# Reading an antibody interface on gamma-glutamylcyclotransferase

The surface in question, on a bacterial gamma-glutamylcyclotransferase, is made of three helical stretches and their neighbouring loops. It mixes hydrophobic side chains, charged groups and exposed backbone, and an antibody Fv covers it with both chains.

Target: MKHPKVWTFFYGSYINLNVLHQVDLVPEHYEVARLNGFDIQIRPLANLVRSDQHCVYGIVATATHDELKRLYAHAEHVLGGVYLPEAVLTVTPDRAIRPALCYISPSMNTKPAANDYIDRIVGPARKFGFPTWYIDRLERFRP

Starting Fv: VH: EVQLVESGGGLVQPGGSLRLSCAASGFTFSFPQMHWVRQAPGKGLEWVAAIILMNDKTYYADSVKGRFTISADTSKNTAYLQMNSLRAEDTAVYYCSRGYLVSDDVVWGQGTLVTVSS VL: DIQMTQSPSSLSASVGDRVTITCRASQDIGRLLAWYQQKPGKAPKLLIYSASTLQSGVPSRFSGSRSGTDFTLTISSLQPEDFATYYCQQYIKKPWTFGQGTKVEIK

Here is the predicted structure of the unmutated complex.
Amino acid sequence: MKHPKVWTFFYGSYINLNVLHQVDLVPEHYEVARLNGFDIQIRPLANLVRSDQHCVYGIVATATHDELKRLYAHAEHVLGGVYLPEAVLTVTPDRAIRPALCYISPSMNTKPAANDYIDRIVGPARKFGFPTWYIDRLERFRP
Amino acid sequence: EVQLVESGGGLVQPGGSLRLSCAASGFTFSFPQMHWVRQAPGKGLEWVAAIILMNDKTYYADSVKGRFTISADTSKNTAYLQMNSLRAEDTAVYYCSRGYLVSDDVVWGQGTLVTVSS
Amino acid sequence: DIQMTQSPSSLSASVGDRVTITCRASQDIGRLLAWYQQKPGKAPKLLIYSASTLQSGVPSRFSGSRSGTDFTLTISSLQPEDFATYYCQQYIKKPWTFGQGTKVEIK
Repeated sequence: MKHPKVWTFFYGSYINLNVLHQVDLVPEHYEVARLNGFDIQIRPLANLVRSDQHCVYGIVATATHDELKRLYAHAEHVLGGVYLPEAVLTVTPDRAIRPALCYISPSMNTKPAANDYIDRIVGPARKFGFPTWYIDRLERFRP
Repeated sequence: EVQLVESGGGLVQPGGSLRLSCAASGFTFSFPQMHWVRQAPGKGLEWVAAIILMNDKTYYADSVKGRFTISADTSKNTAYLQMNSLRAEDTAVYYCSRGYLVSDDVVWGQGTLVTVSS
Repeated sequence: DIQMTQSPSSLSASVGDRVTITCRASQDIGRLLAWYQQKPGKAPKLLIYSASTLQSGVPSRFSGSRSGTDFTLTISSLQPEDFATYYCQQYIKKPWTFGQGTKVEIK
């Protein structure tokens, strides 16, 4: 490892590793994870709100600070979303607690999500084997 | 399938105005971005303007800033380029293009010619 | 702004030749570079995105590569339909910028 890496939790269109690779972010390690105490909203982009009754599925992946800076600059310029890091505790499949950065938008104008944006989240979510009830929740954000 | 069709080009005198339209079909006109790119006769491609469809944020090349305005009407699946204070150097074929999240195909229209000449 | 410097401006080649076109970005753009082919009177056609990924339907004789901020488009065996102008484009941030183009002409 040439530069320090941190775990980062992805829950939107960046759960697709091919998208990460296209912005020159190639995680050395990644796995499915769950984030308790948050709920997903997709209006119009994926974002999180605090909720003690919900959880969010995603992937945790290793990244450098420079990779994350590049990724979230790209998100702003391509998607129009501004996301800021927050420290979170994720749960891995082996029930270990994994501290991670999680990028959350502090504000977002509420609009319906685009169908093809939802597809870019649901496709990888199915491939990673997220629970069917969670996939169904993602699908409900379609306009 | 997926198509973009530009219209509104033509001959105009310097200082004049034109409004270009870009009609989309075969996809939902709500994600992610629309762009205008131009090409002067015998010259290369020059990016002109973009709009991010989900928040209406706009961007312009310095050469057109203050003179051109990009907009979109998602209910009509149409993007627009309002061109004011036209100059001879604005003479070009204007293409509209759909921008994508990094992994997907782009879509280009066939272009519409704008000629600015006395 | 990110400047894209493309070379050569033009080249002459014969059918069957290996053709190499280069493009340099003035700053780091990661893999966010596309190659387009354009024939007279037509819209640009996307050949390669993400520096090296072929667009669907593009012949395998086209390939792209990256070394830092230097990018290369290669046509392994030039065909008659490949005589065109080629452009690189960065799409990491706005303004999007294109190389000045490389015209590939029949020798």

Nothing here is measured in a lab: every structure and outcome is a computed prediction. Numbering is sequential along each chain, without an antibody scheme. Each variant is built on the best design so far, the incumbent, and compared with it.

## Heavy-chain CDR-H1 and CDR-H2

Q: Heavy-chain Ser30 just grazes target Ala114. Would the Ser30→Asp variant be expected to bind more weakly or more strongly than the starting design?

A: More weakly, by prediction. No reliable pose emerges, so contacts cannot explain why.

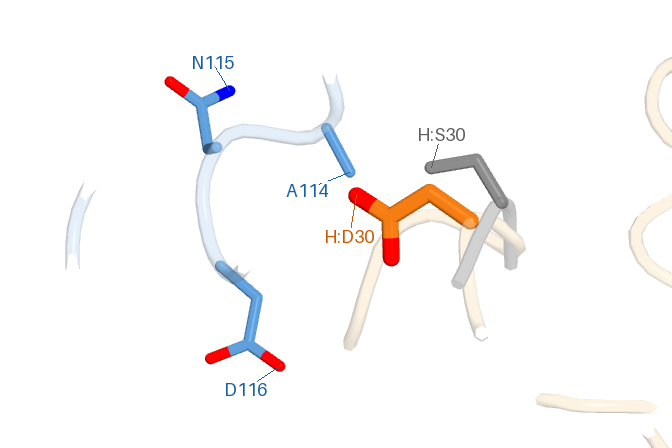
Heavy-chain Ser30→Asp, with the old side chain gray, the new one orange, and target Ala114, Asn115 and Asp116 blue. These views use one predicted model apiece and draw its polar contacts as dashes; a bond that most other predictions lack is treated as absent in the text.

Q: Heavy-chain Asn55 hydrogen-bonds to the backbone of target Gly80. Is Asn55→Met an upgrade or a downgrade?

A: A predicted upgrade, and the new incumbent. Methionine lies against target Pro44, Leu45 and Gly80, while heavy-chain Lys57 takes over the backbone bond. Covering this hydrophobic patch seems to outweigh losses elsewhere, including the salt bridge from heavy-chain Arg98 to target Asp116.

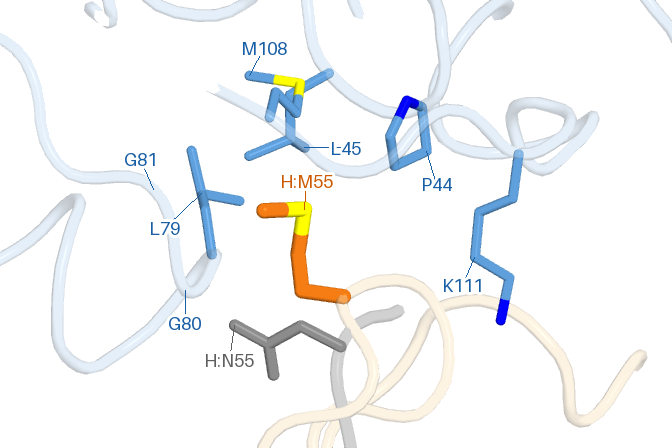
Heavy-chain Asn55→Met with target Pro44, Leu45, Gly80 and their neighbours.

Q: Heavy-chain Phe31 rests against target Leu79, Ala114, Asp116, Tyr117 and Arg120, while heavy-chain Ser103 has no lasting contact. Is Phe31→Tyr with Ser103→Ala likely to strengthen binding?

A: No, the prediction is neutral, and the incumbent stays. Tyrosine gives up target Leu79 and Arg120, but contacts gained elsewhere with target Val19 and Gln22 may compensate.

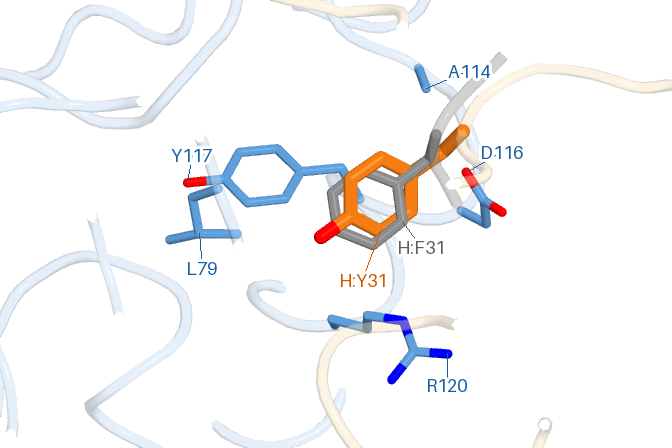
Heavy-chain Phe31→Tyr with target Leu79, Ala114, Asp116, Tyr117 and Arg120.

Q: Heavy-chain Met54 touches target Pro44, Leu45, Ala113, Ala114 and Tyr117, and light-chain Lys93 touches target His77. Would Met54→Tyr with Lys93→Phe weaken or strengthen modelled binding?

A: Weaken it, most likely. The tyrosine keeps target Pro44 and Leu45 and bonds to the Leu79 backbone, but loses the other three. The phenylalanine adds target Ala73. Heavy-chain Phe31 sheds much of its packing, which may explain the decline, though this pair cannot separate the substitutions.

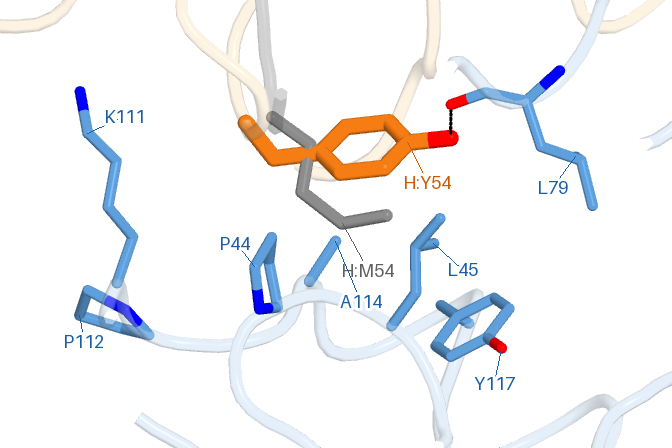
Heavy-chain Met54→Tyr with target Pro44, Leu45, Leu79, Tyr117 and their neighbours.

Q: Return to heavy-chain Phe31, set between target Leu79 and the helix bearing Tyr117. Is Phe31→Asn an upgrade or a downgrade?

A: A large predicted downgrade. Asparagine hydrogen-bonds to target Asp116 but packs only against Ala114. One polar bond apparently cannot replace the broad face of an aromatic ring.

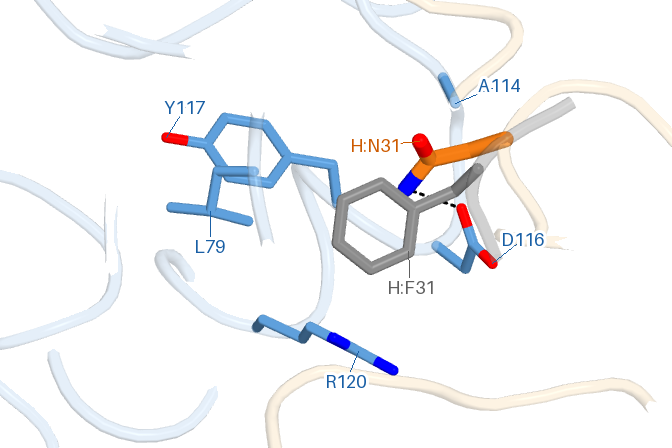
Heavy-chain Phe31→Asn with target Leu79, Ala114, Asp116, Tyr117 and Arg120.

## The light-chain loops and neighbouring CDR-H3

Q: Light-chain Arg31 lies against target Asp24. Is Arg31→Asp likely to strengthen binding?

A: No, it is predicted to weaken it. The new carboxylate sits close to that of target Asp24, and repulsion plausibly unsettles the area. Two salt bridges disappear: light-chain Arg66 to target Asp24, and light-chain Asp28 to target Arg70.

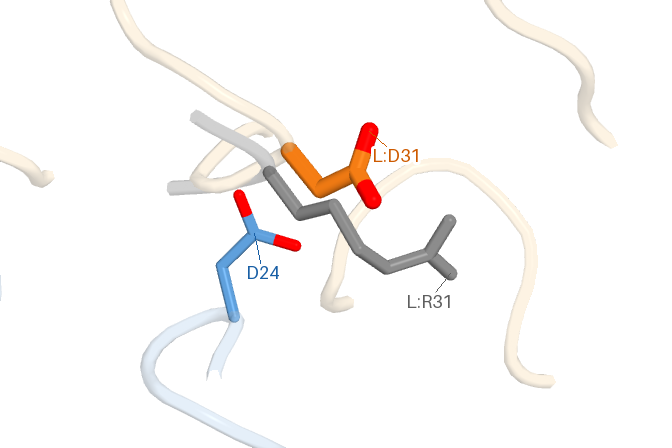
Light-chain Arg31→Asp with target Asp24.

Q: Heavy-chain Val102 contacts target Gln22. Should we expect the Val102→Ala variant to bind more weakly or more strongly?

A: Probably neither; the predictions are roughly equal. Alanine only brushes target Gln22 and Arg120, suggesting that the valine contact contributes little.

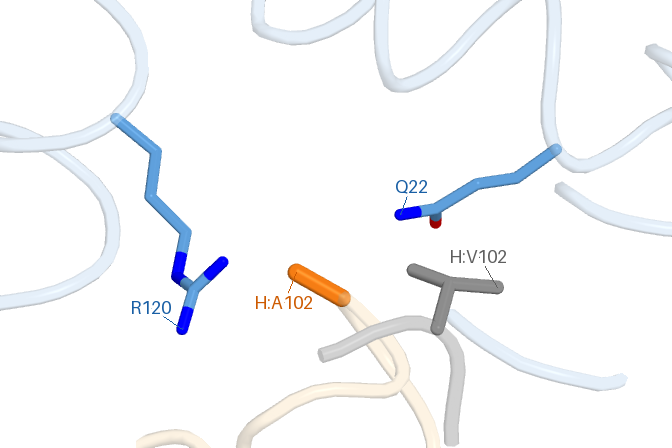
Heavy-chain Val102→Ala with target Gln22 and Arg120, the old binder laid onto the new pose.

Q: Light-chain Lys93 leans on target His77. Is Lys93→Gly an upgrade or a downgrade?

A: Neither; it computes as a sideways move. Glycine hardly reaches target His77, and light-chain Lys94 loses its bond to that residue's backbone. Heavy-chain Tyr59 and light-chain Trp96 now meet the histidine, perhaps making up the difference.

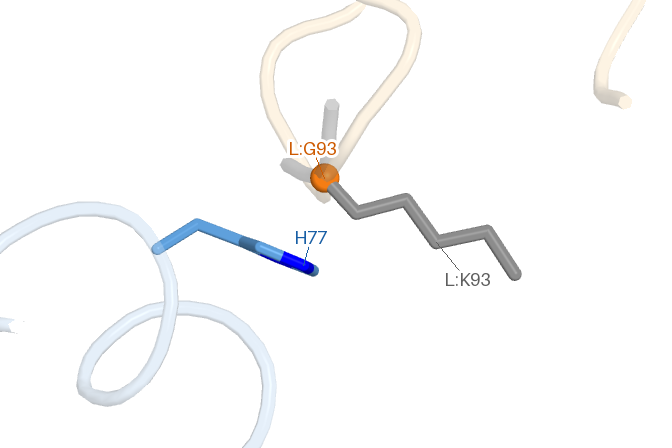
Light-chain Lys93→Gly with target His77.

Q: Heavy-chain Asp105 skims target Arg120, and light-chain framework Tyr49 skims target Gln22. Is Asp105→Tyr with Tyr49→Phe likely to strengthen binding?

A: No, the modelled effect is neutral. Neither new ring holds a contact, and salt bridges gained elsewhere with target Asp116 and Arg120 bring no net benefit. The incumbent still carries only heavy-chain Asn55→Met.

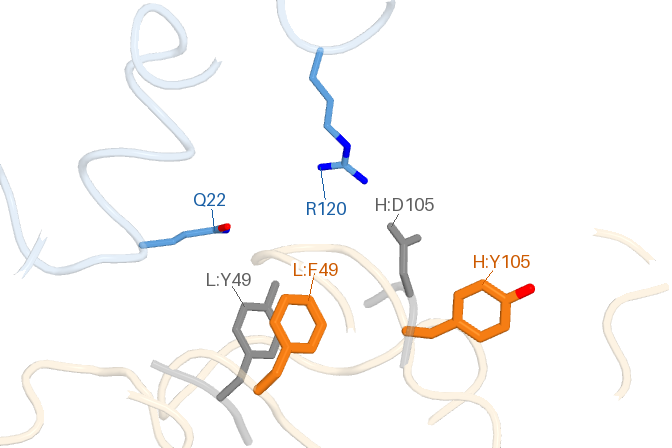
Light-chain Tyr49→Phe and heavy-chain Asp105→Tyr with target Gln22 and Arg120.

Q: Light-chain Gly30 scarcely meets target Asp24 and Arg70, while heavy-chain Phe31 has its broad seat around target Tyr117. Would Gly30→Ala with Phe31→Tyr weaken or strengthen predicted binding?

A: Strengthen it, most likely, and both substitutions join the incumbent. Alanine settles against target Val23 and Asp24, and light-chain Arg31 gains a backbone-to-backbone bond with target Gln22. The tyrosine packs only against target Ala114 here. Its earlier neutral pairing hints that alanine supplies the gain, but neither substitution is tested alone.

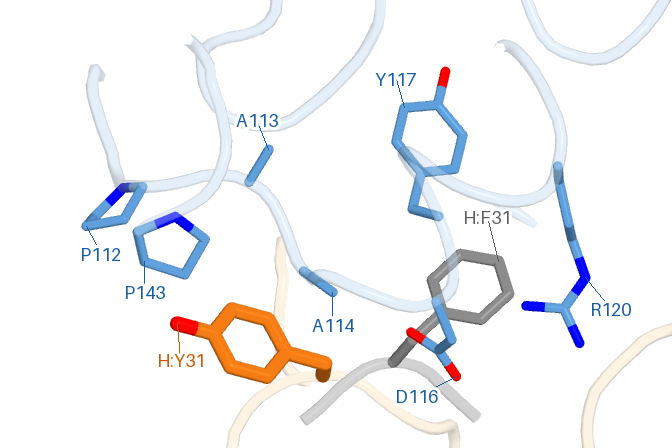
Heavy-chain Phe31→Tyr with target Ala114, Asp116, Tyr117, Arg120 and their neighbours.

## Light-chain CDR-L3 and the histidine-bearing helix

Q: Light-chain Ile92 lightly touches target His74 and His77. Is Ile92→Lys an upgrade or a downgrade?

A: A predicted downgrade. Lysine touches both just as lightly, but light-chain Asp28 loses its salt bridge to target Arg70. The added positive charge may disturb that pairing.

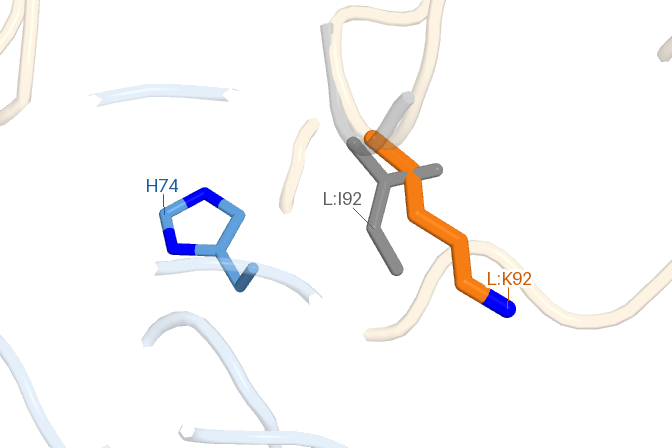
Light-chain Ile92→Lys with target His74.

Q: Light-chain Lys93 still rests on target His77. Is Lys93→Phe by itself likely to strengthen binding?

A: Yes, by prediction, and this variant becomes the incumbent. The ring spans target Ala73, His74 and His77, probably covering helix surface that neither lysine nor glycine uses. This casts suspicion on its earlier partner, heavy-chain Met54→Tyr, although the background has since changed.

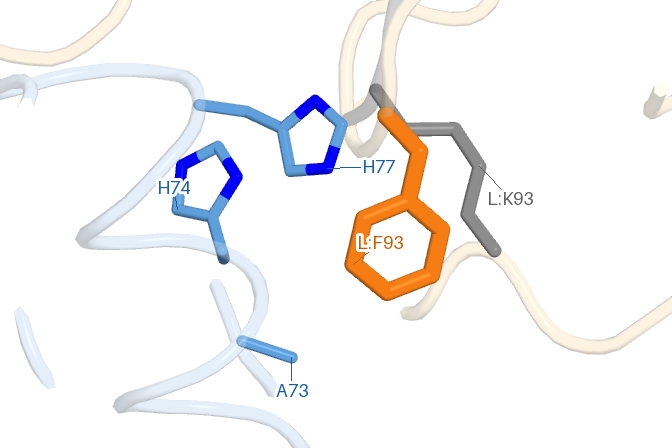
Light-chain Lys93→Phe with target Ala73, His74 and His77.

Q: Light-chain Lys94 hydrogen-bonds to target His77 through both backbone and side chain. Would Lys94→Leu make computed binding weaker or stronger?

A: Probably neither, so lysine stays. Leucine keeps the bond from its own backbone and trades the other for packing against the histidine, apparently an even exchange.

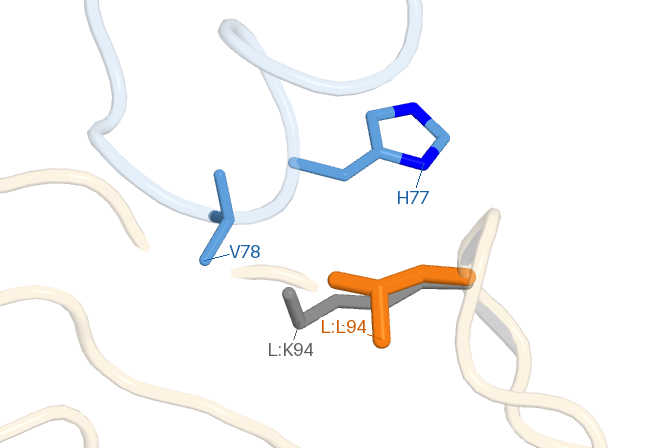
Light-chain Lys94→Leu with target His77 and Val78.

## The heavy chain against the target's loops

Q: Heavy-chain Met55 now nestles among target Pro44, Leu45, Gly80 and Met108. Is Met55→Asp an upgrade or a downgrade?

A: A modelled downgrade. Aspartate merely grazes target Gly80, Gly81 and Lys111, and heavy-chain Gln33 loses its bond to the target Val78 backbone. A short, charged side chain seems poorly suited to this hydrophobic patch.

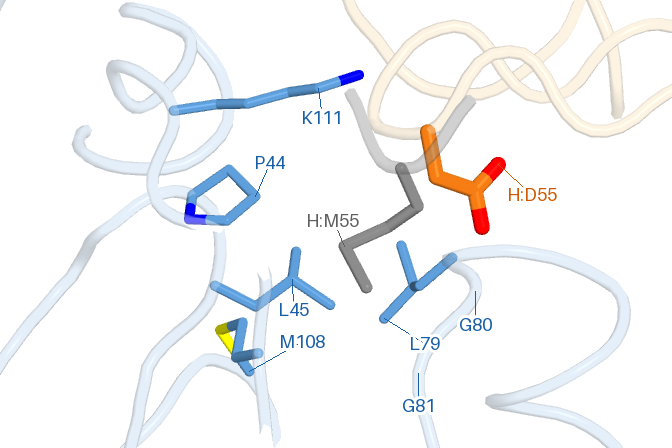
Heavy-chain Met55→Asp with target Pro44, Leu45, Gly80, Met108 and their neighbours.

Q: Heavy-chain Ser30 sits at the fringe of target Ala114 and Asp116. Is Ser30→Asn likely to strengthen binding?

A: No, it is predicted to be neutral. Asparagine packs against target Ala114, while heavy-chain Tyr31 loses target Leu79. Since the amide is tolerated, the earlier aspartate may have suffered from its charge near target Asp116.

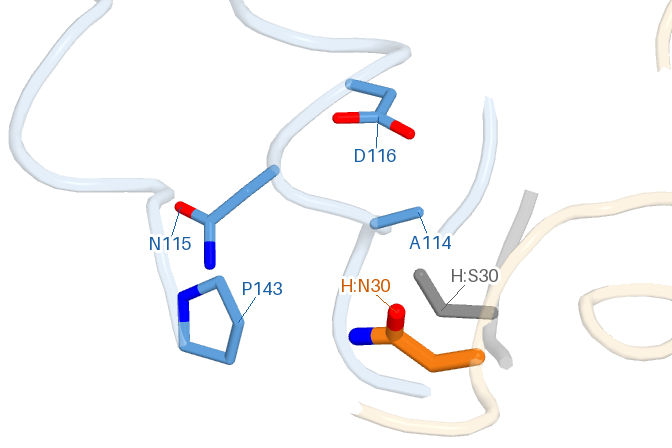
Heavy-chain Ser30→Asn with target Ala114, Asn115, Asp116 and Pro143.

Q: Heavy-chain Met55 covers target Pro44, Leu45, Gly80 and Met108, and light-chain Lys94 bonds twice to target His77. Would Met55→Ile with Lys94→Thr bind more weakly or more strongly?

A: Far more weakly, by prediction. Threonine still makes two bonds to target His77, but isoleucine retains only target Gly80, and heavy-chain Tyr31 loses target Asp116 and Arg120. The branched isoleucine may lack methionine's reach, though the blame cannot be assigned to one substitution.

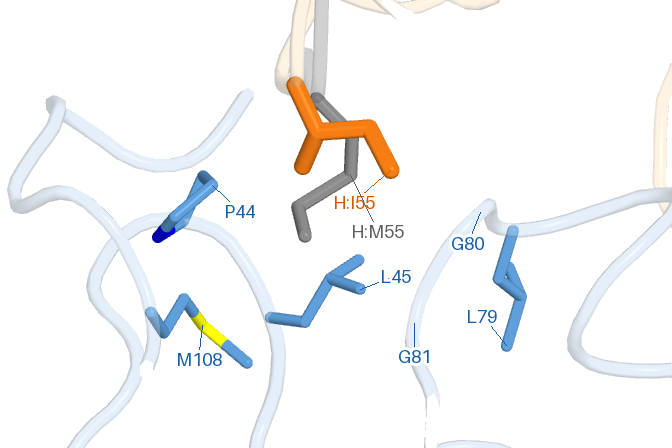
Heavy-chain Met55→Ile with target Pro44, Leu45, Gly80, Met108 and their neighbours.

## The whole interface

The best design carries heavy-chain Phe31→Tyr and Asn55→Met with light-chain Gly30→Ala and Lys93→Phe. It is predicted to bind far better than the start, and its interface is modelled with confidence.

Final Fv: VH: EVQLVESGGGLVQPGGSLRLSCAASGFTFSYPQMHWVRQAPGKGLEWVAAIILMMDKTYYADSVKGRFTISADTSKNTAYLQMNSLRAEDTAVYYCSRGYLVSDDVVWGQGTLVTVSS VL: DIQMTQSPSSLSASVGDRVTITCRASQDIARLLAWYQQKPGKAPKLLIYSASTLQSGVPSRFSGSRSGTDFTLTISSLQPEDFATYYCQQYIFKPWTFGQGTKVEIK

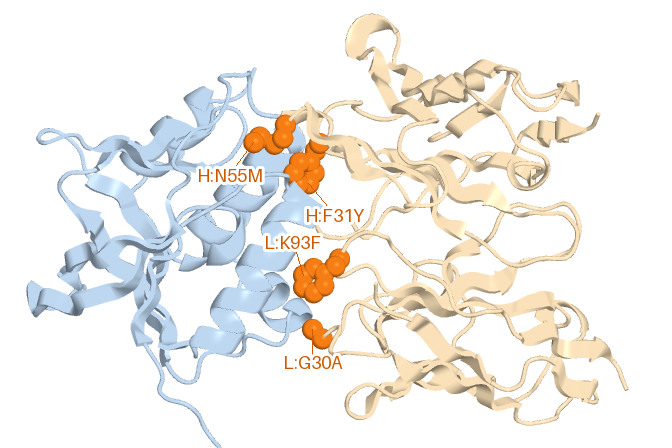
The final complex, with the target pale blue, the binder pale orange and the substituted side chains as orange spheres.

So what does this target want? The predictions favor a long, flexible hydrophobic side chain at heavy-chain 55, reaching target Pro44, Leu45 and Met108, with methionine kept at heavy-chain 54. They favor aromatic rings at heavy-chain 31, beside target Tyr117, and light-chain 93, over target His74 and His77. Alanine at light-chain 30 probably helps. Around this packing, the final model holds hydrogen bonds to the target backbone and salt bridges to target Asp24, Arg70 and Lys111.

The predictions disfavor a small polar residue at heavy-chain 31, aspartate at heavy-chain 30 or 55 or light-chain 31, and lysine at light-chain 92. Tyrosine at heavy-chain 54 and isoleucine at heavy-chain 55 are suspect, though seen only in pairs. Heavy-chain 102, 103 and 105 and light-chain 49 appear to tolerate the substitutions tried, without evident gain.